# Redesigning a nanobody against Killer protein

The target was Killer protein, from Alphaproteobacteria.

Target sequence: MLLHSRIRHKGLKRLVAKGDQRGLNSGWVPRIKRILNALDVAVSPMELDMPGWRLHELKGERAGTFSVRVTGNWRVTFRWDDEGPYDVHLEDYHGS

Starting nanobody, numbered sequentially along the chain: EVQLVESGGGLVQAGESLRLSCAASGSISSVRNVGWYRQPPGKQREGVAAILITGLIEYAESVKGRFAISKANAKNTVYLQMNSLRPEDTAVYYCKVLDRYAAYWGQGTQVTVSS

The predicted pose of the binder on its target:
């Protein structure tokens, strides 16, 4: 289960906690919801290896962080512990 | 472990259809996701279609509206219906099943679409 307390990005947090999509690009919301729903049920990061999502683990000082693509350079990023996904964020990402 | 065997590939003309099957050696009712991937000649393997345990389905943009993935749990089989085939769909197609611990892959089946 993806708890809003484990989400860093305020827009994503509101969406999970209240269903409120203010602060998110409306064209991205359907894709973001699909990603968040997958995170909610996943038992490993590997479950997010879906067509077009470009799941990968970041390198260097961000090792242990996973990334899936929303659109363009925008990514949902997250870490993983024994309770599931945490530090869930939405960010503009230019490398890895 | 789960063994996967793909079938249904072959040579077809552009615009025709094929149906791929992936038979699993064990139950697939509790797997975390199932999917189809393809490796075009000289290119990296890419995702085509997948079903999560929740029933959520995703397609690669290049196949949306033309391909349909389905799963028959009672038959331990995953299907890929491929309509309106194009030469760009030419690839080895692989079935993948993800359980809680590992991903399992089939050996692949060749699909060749001539113009």
């Amino acid at each position: 289960m993806l708890l809003h307390s484990r989400i860093r990005h305020k827009g994503l947090k509101r969406l999970v906690a209240k269903g409120d999509q203010r602060g998110l690009n409306s064209g991205w919301v359907p894709r973001i919801k699909r990603i968040l729903n997958a995170l909610d049920v996943a038992v490993s990061p590997m479950e997010l290896d879906m067509p077009g999502w470009r799941l990968h683990e970041l390198k260097g000082e961000r090792a242990g962080t996973f990334s899936v693509r929303v659109t363009g350079n925008w990514r949902v990023t997250f870490r993983w512990d024994d309770e599931g996904p945490y530090d869930v964020h939405l960010e503009d990402y230019h490398g890895s | 472990e789960v063994q996967l065997v793909e079938s249904g590939g072959g040579l077809v003309q552009a615009g025709e259809s094929l149906r791929l099957s992936c038979a699993a050696s064990g139950s697939i009712s509790s797997v975390r996701n199932v999917g189809w991937y393809r490796q075009p000649p000289g290119k990296q393997r890419e995702g085509v279609a997948a079903i999560l345990i929740t029933g959520l389905i995703e397609y690669a943009e290049s196949v949306k509206g033309r391909f349909a993935i389905s799963k028959a749990n009672a038959k331990n089989t995953v299907y890929l219906q491929m309509n309106s085939l194009r030469p760009e769909d030419t690839a080895v197609y692989y079935c993948k099943v993800l359980d809680r611990y590992a991903a399992y892959w089939g050996q692949g089946t060749q699909v060749t679409v001539s113009s």

All structures were predicted, and every binding outcome was computed from them rather than measured.

## R32S

With R32S, the binder was expected to bind far less tightly. R32, in CDR1, had formed a salt bridge with target E47, packed against V43 and E47, and hydrogen-bonded to the V41 backbone. Serine, short and uncharged, probably could not replace that network, and the variant had no reliable pose.

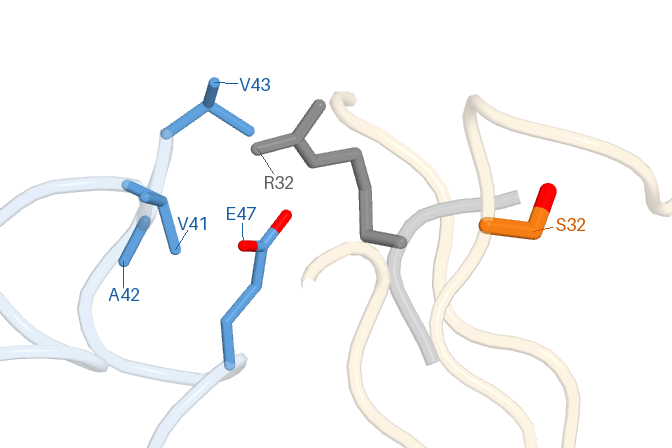
R32S near target V41, V43 and E47, with the old side chain gray, the new one orange and target residues blue. In every panel, a dashed line is a polar contact in that particular model; the description keeps to bonds found in a majority of the models.

## L56M

The L56M change in CDR2 raised predicted affinity. Leucine had rested against target R34, while methionine touched both R34 and W53. Its flexible, unbranched chain likely helped it reach the tryptophan, whose ring is a good partner for sulfur. This became the running best.

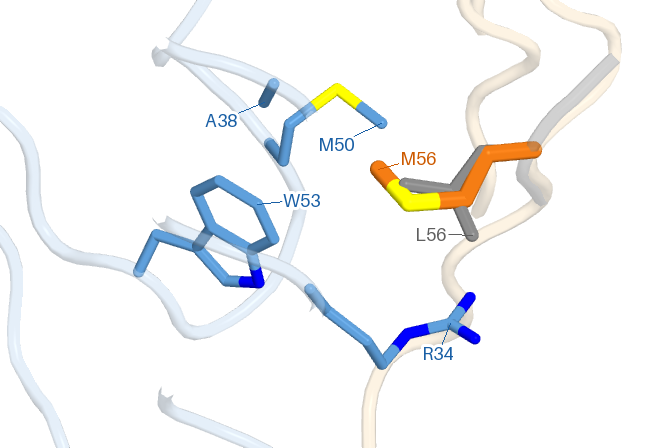
L56M beside target R34 and W53.

## R32K

When R32K was introduced, the computed verdict was a severe impairment. Lysine kept the positive charge, yet no dependable complex emerged. Arginine's broad guanidinium group may be needed to engage target E47 and the V41 backbone at once.

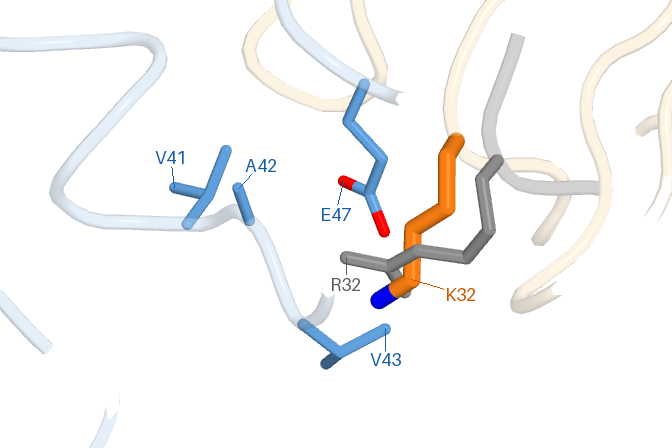
R32K near target V41, V43 and E47.

## R32D

By the model's reckoning, R32D was a much weaker binder than the running best, and it could not be placed with confidence. Aspartate lacks arginine's reach and would bring a negative charge toward target E47, the former salt-bridge partner.

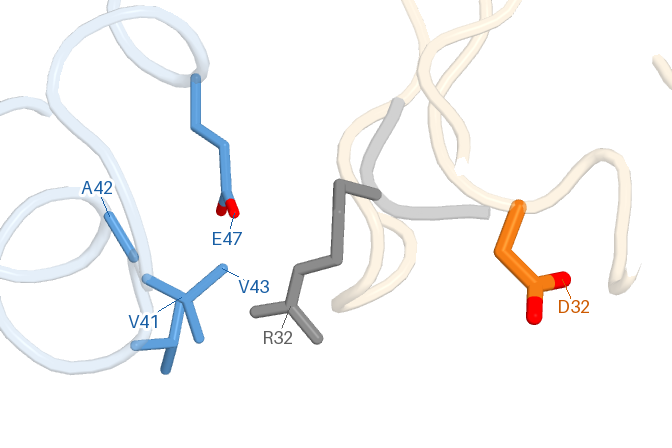
R32D laid onto the earlier pose, near target V41, V43 and E47.

## I57Q

With I57Q, the binder was expected to bind about as tightly. Neither isoleucine nor glutamine held a steady target contact at this CDR2 position, which may explain why added polarity mattered little. The running best kept I57.

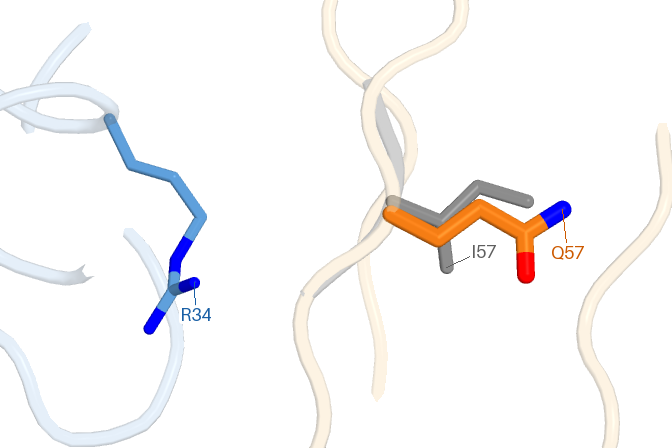
I57Q near target R34.

## T54W+M56W+I57L

Changing CDR2 through T54W+M56W+I57L sent predicted affinity sharply down. T54 had packed against target V41, and M56 against R34 and W53, while I57 had no steady contact. The variant gave no credible pose. Two tryptophans may have crowded the loop, but no single change could be blamed.

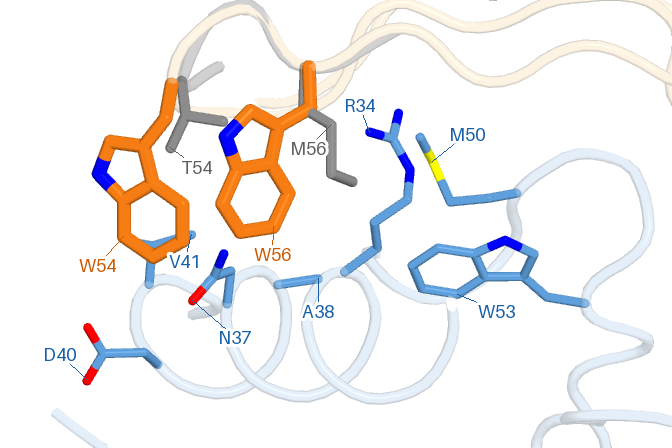
T54W and M56W laid onto the earlier pose, near target R34, V41 and W53.

## M56Y

Once M56Y was introduced, the modelled verdict was a large impairment. Tyrosine still touched target R34 and now packed against and hydrogen-bonded to N37, while binder L52 gained contact with target M50. However, position 56 no longer reached W53. That contact seemed worth more than the new ones, perhaps because a flexible chain fitted there better than a rigid ring.

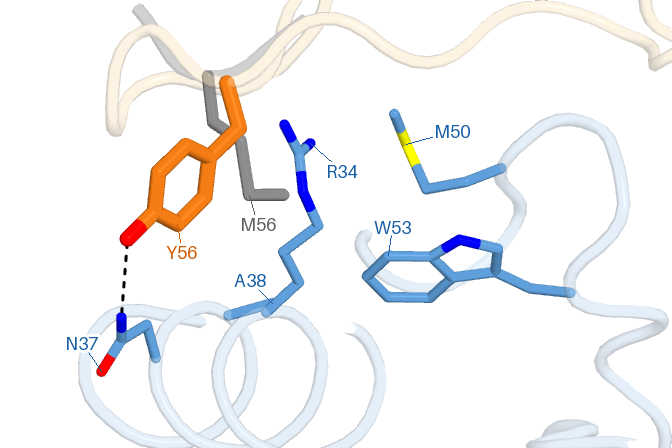
M56Y among target R34, N37 and W53.

## A50Y

The model rated A50Y a far weaker binder than the running best and found no convincing pose. Binder A50, in CDR2, had sat against target M50 and P51. A spot filled by a methyl group probably had no room for tyrosine.

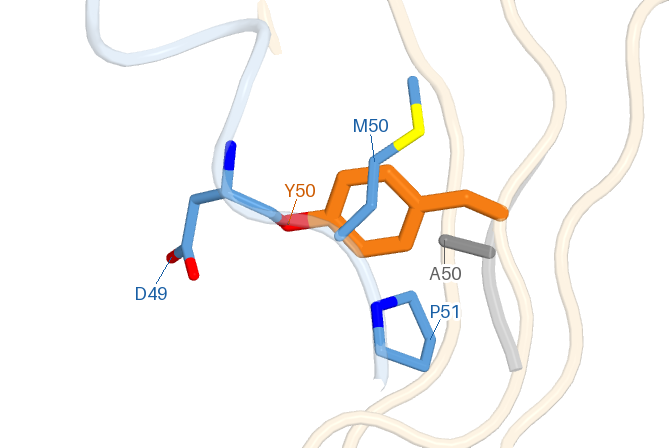
A50Y beside target M50 and P51.

## S29T+D99T+A103E

With S29T+D99T+A103E, the binder was expected to bind more tightly. Position 29 in CDR1 and position 99 in CDR3 had no steady target contact before or after, and CDR3 position 103 only grazed target M46 either way. The contacts did not explain the gain, and no change was tested alone. All three entered the running best.

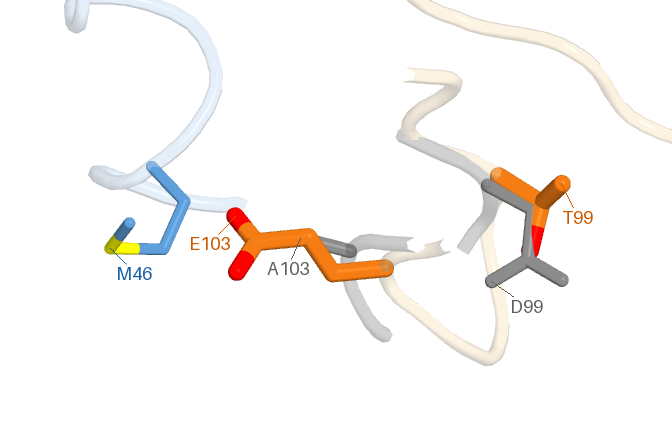
D99T and A103E, shown with target M46.

## E58W

The E58W change lowered predicted affinity steeply. E58, in CDR2, had formed a salt bridge with target R34, hydrogen-bonded to W53 and packed against M50, P51 and W53. Tryptophan removed the charge and added bulk, either of which could explain why no reliable pose remained.

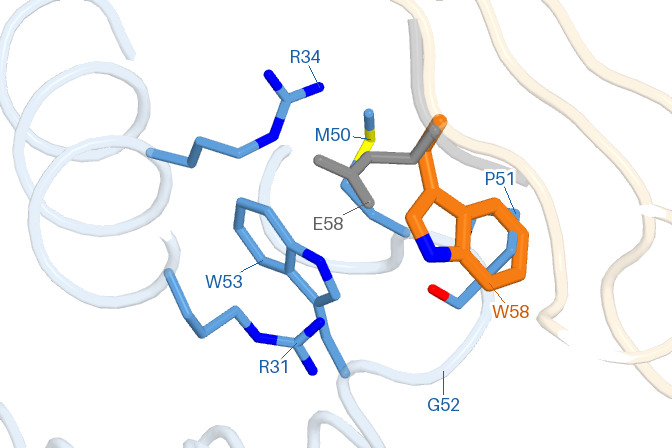
E58W laid onto the earlier pose, near target R34, M50, P51 and W53.

## N33L

When N33L was introduced, the computed verdict was improvement. Asparagine at this CDR1 position had hydrogen-bonded to the backbone of target E47. Leucine gave up that bond and packed against E47 and M50 instead. Covering the hydrophobic methionine plausibly paid more than a polar bond that had to compete with water. L33 joined the running best.

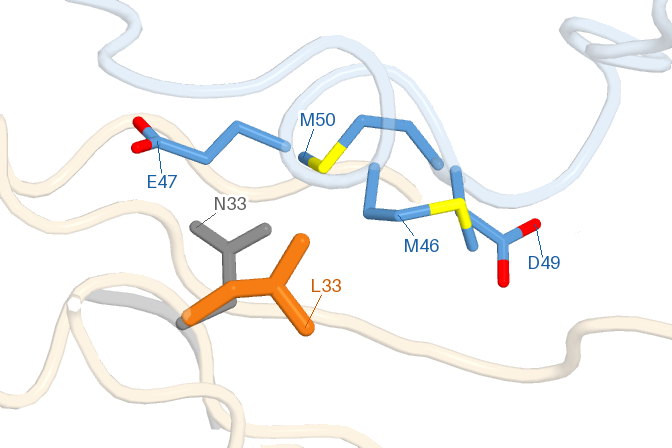
N33L beside target E47 and M50.

## I57V

By the model's reckoning, I57V was about as good a binder as the running best. In that design, I57 hydrogen-bonded to target R34 through its backbone, and valine did the same. A main-chain bond should depend little on the side chain. I57 stayed.

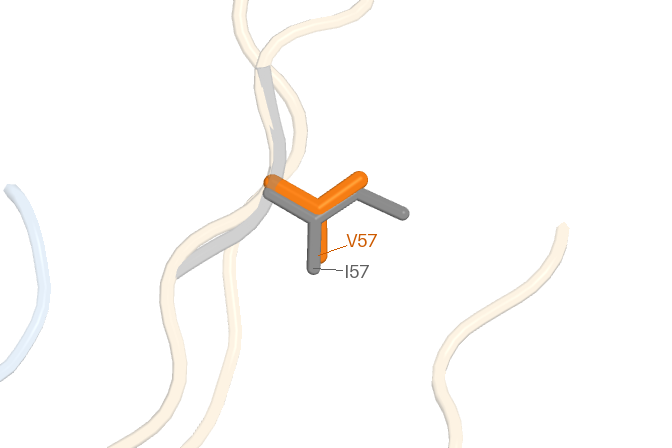
I57V, with no target residue close enough to be drawn.

## K96V

With K96V, the binder was expected to bind much less tightly. K96, in CDR3, had formed a salt bridge with target D49, whereas valine made no lasting contact. Binder L33 also lost its packing against target M50. The lysine likely both balanced the aspartate's charge and helped seat the neighboring surface.

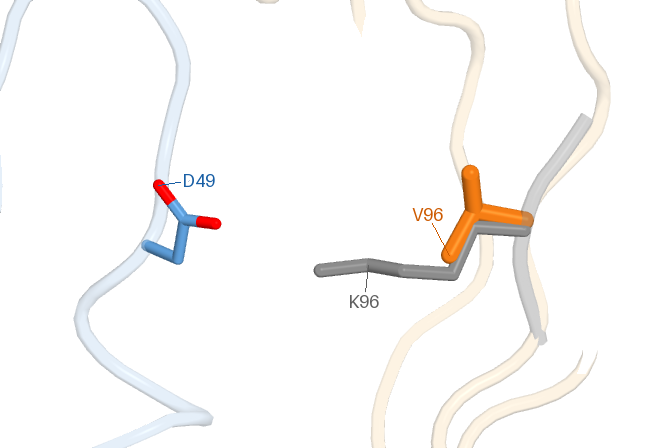
K96V near target D49.

## L33I+A50I+Y59K

Modified through L33I+A50I+Y59K, the binder fell far in predicted affinity. The new residues kept their predecessors' partners on the target: I33 packed against E47 and M50, I50 against M50 and P51, and K59 in CDR2 merely brushed P51. Elsewhere, binder M56 lost target W53, and binder E58 lost target P51. The branched isoleucines may have nudged CDR2 out of place, though the three effects could not be separated.

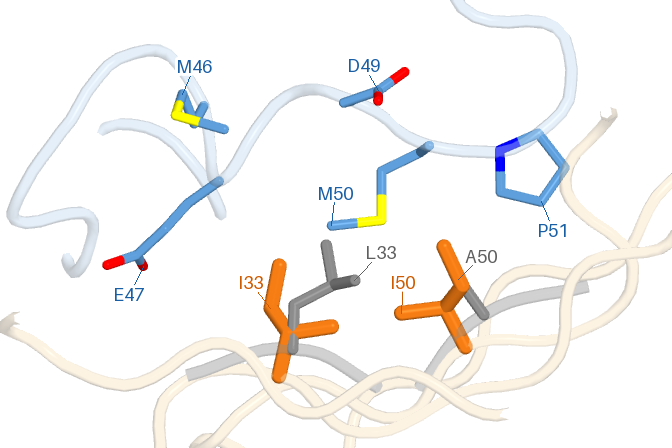
L33I and A50I beside target E47, M50 and P51.

## I57L+E58R+R100K

After I57L+E58R+R100K was introduced, the modelled verdict was a major impairment, with no trustworthy pose. Previously, I57's backbone and E58's charged group had both engaged target R34, and R100 in CDR3 had packed against target V43. Turning E58's salt bridge into a meeting of two arginines was a plausible cause, but that change was not isolated.

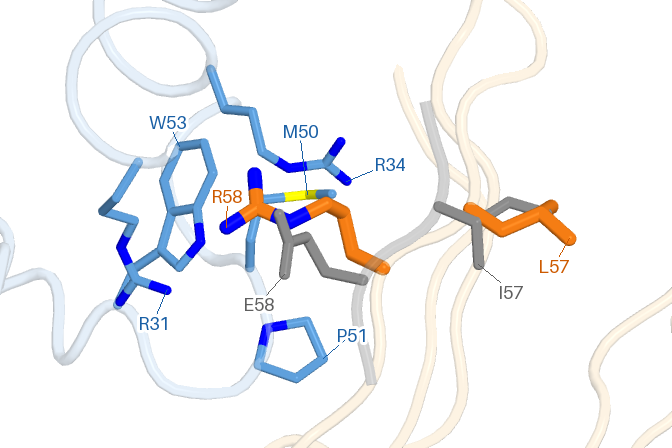
I57L and E58R laid onto the earlier pose, near target R34, M50 and W53.

## T54W

The model judged T54W a weaker binder than the running best. Tryptophan kept threonine's contact with target V41 and added N37, but binder L52 lost its packing against target A38. The large ring may have held this part of CDR2 away from the target helix.

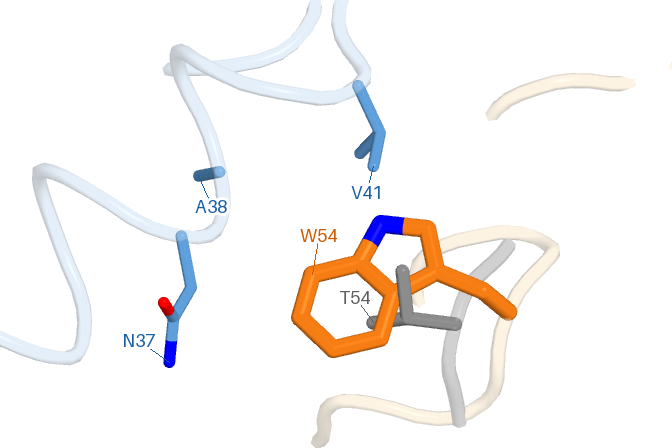
T54W beside target N37, A38 and V41.

## A50Y+E58H+Y59F

With A50Y+E58H+Y59F, the binder was expected to bind far less tightly, and its placement was uncertain. Binder A50 and E58 had both packed against target M50 and P51, while Y59 had only skimmed P51. Histidine also removed the negative charge facing target R34. A50Y alone had already caused a large predicted loss, so the effects of the other two remained unclear.

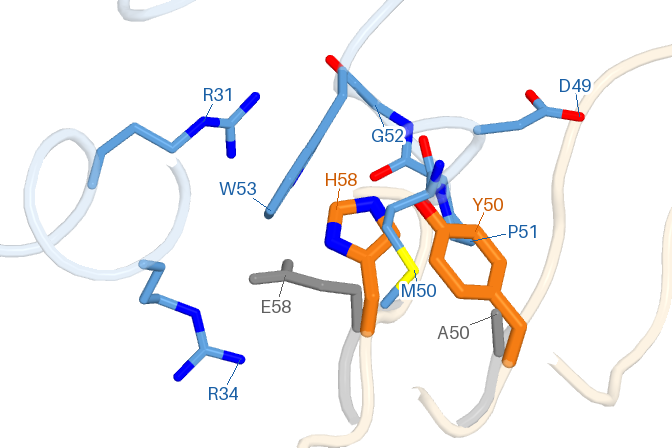
A50Y and E58H laid onto the earlier pose, near target R34, M50 and P51.

## The final design

The overall best carried S29T+N33L+L56M+D99T+A103E. It was predicted to bind far better than the starting nanobody, with a confidently modelled interface.

Final sequence: EVQLVESGGGLVQAGESLRLSCAASGSITSVRLVGWYRQPPGKQREGVAAILITGMIEYAESVKGRFAISKANAKNTVYLQMNSLRPEDTAVYYCKVLTRYAEYWGQGTQVTVSS

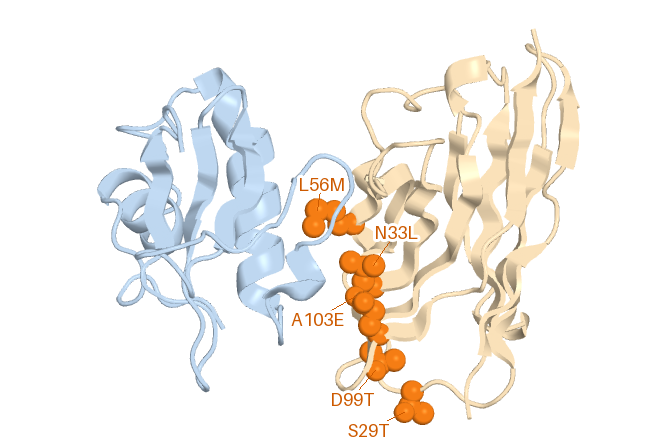
The final complex, with the target pale blue, the binder pale orange and the side chains that differ from the start as orange spheres.

## What this target wants from a binder

The predictions favored three charged anchors on the binder: R32 facing target E47, E58 facing target R34, and K96 facing target D49. Position 32 appeared to need arginine specifically, since even lysine fared badly.

Around these anchors, they favored moderately sized hydrophobic side chains: leucine at 33 against target M50, and methionine at 56 against target R34 and W53. Small residues suited position 50, where alanine met target M50 and P51, and position 54, where threonine met target V41. Binder Y37, L52, L98 and R100 also contacted the target, but none was varied alone. Position 57 tolerated glutamine and valine.

The predictions argued against removing or reversing the anchors' charges, and against placing large aromatic rings at binder positions 50, 54, 56 or 58. Even when such a ring found a new partner, it cost an existing contact and lowered predicted affinity.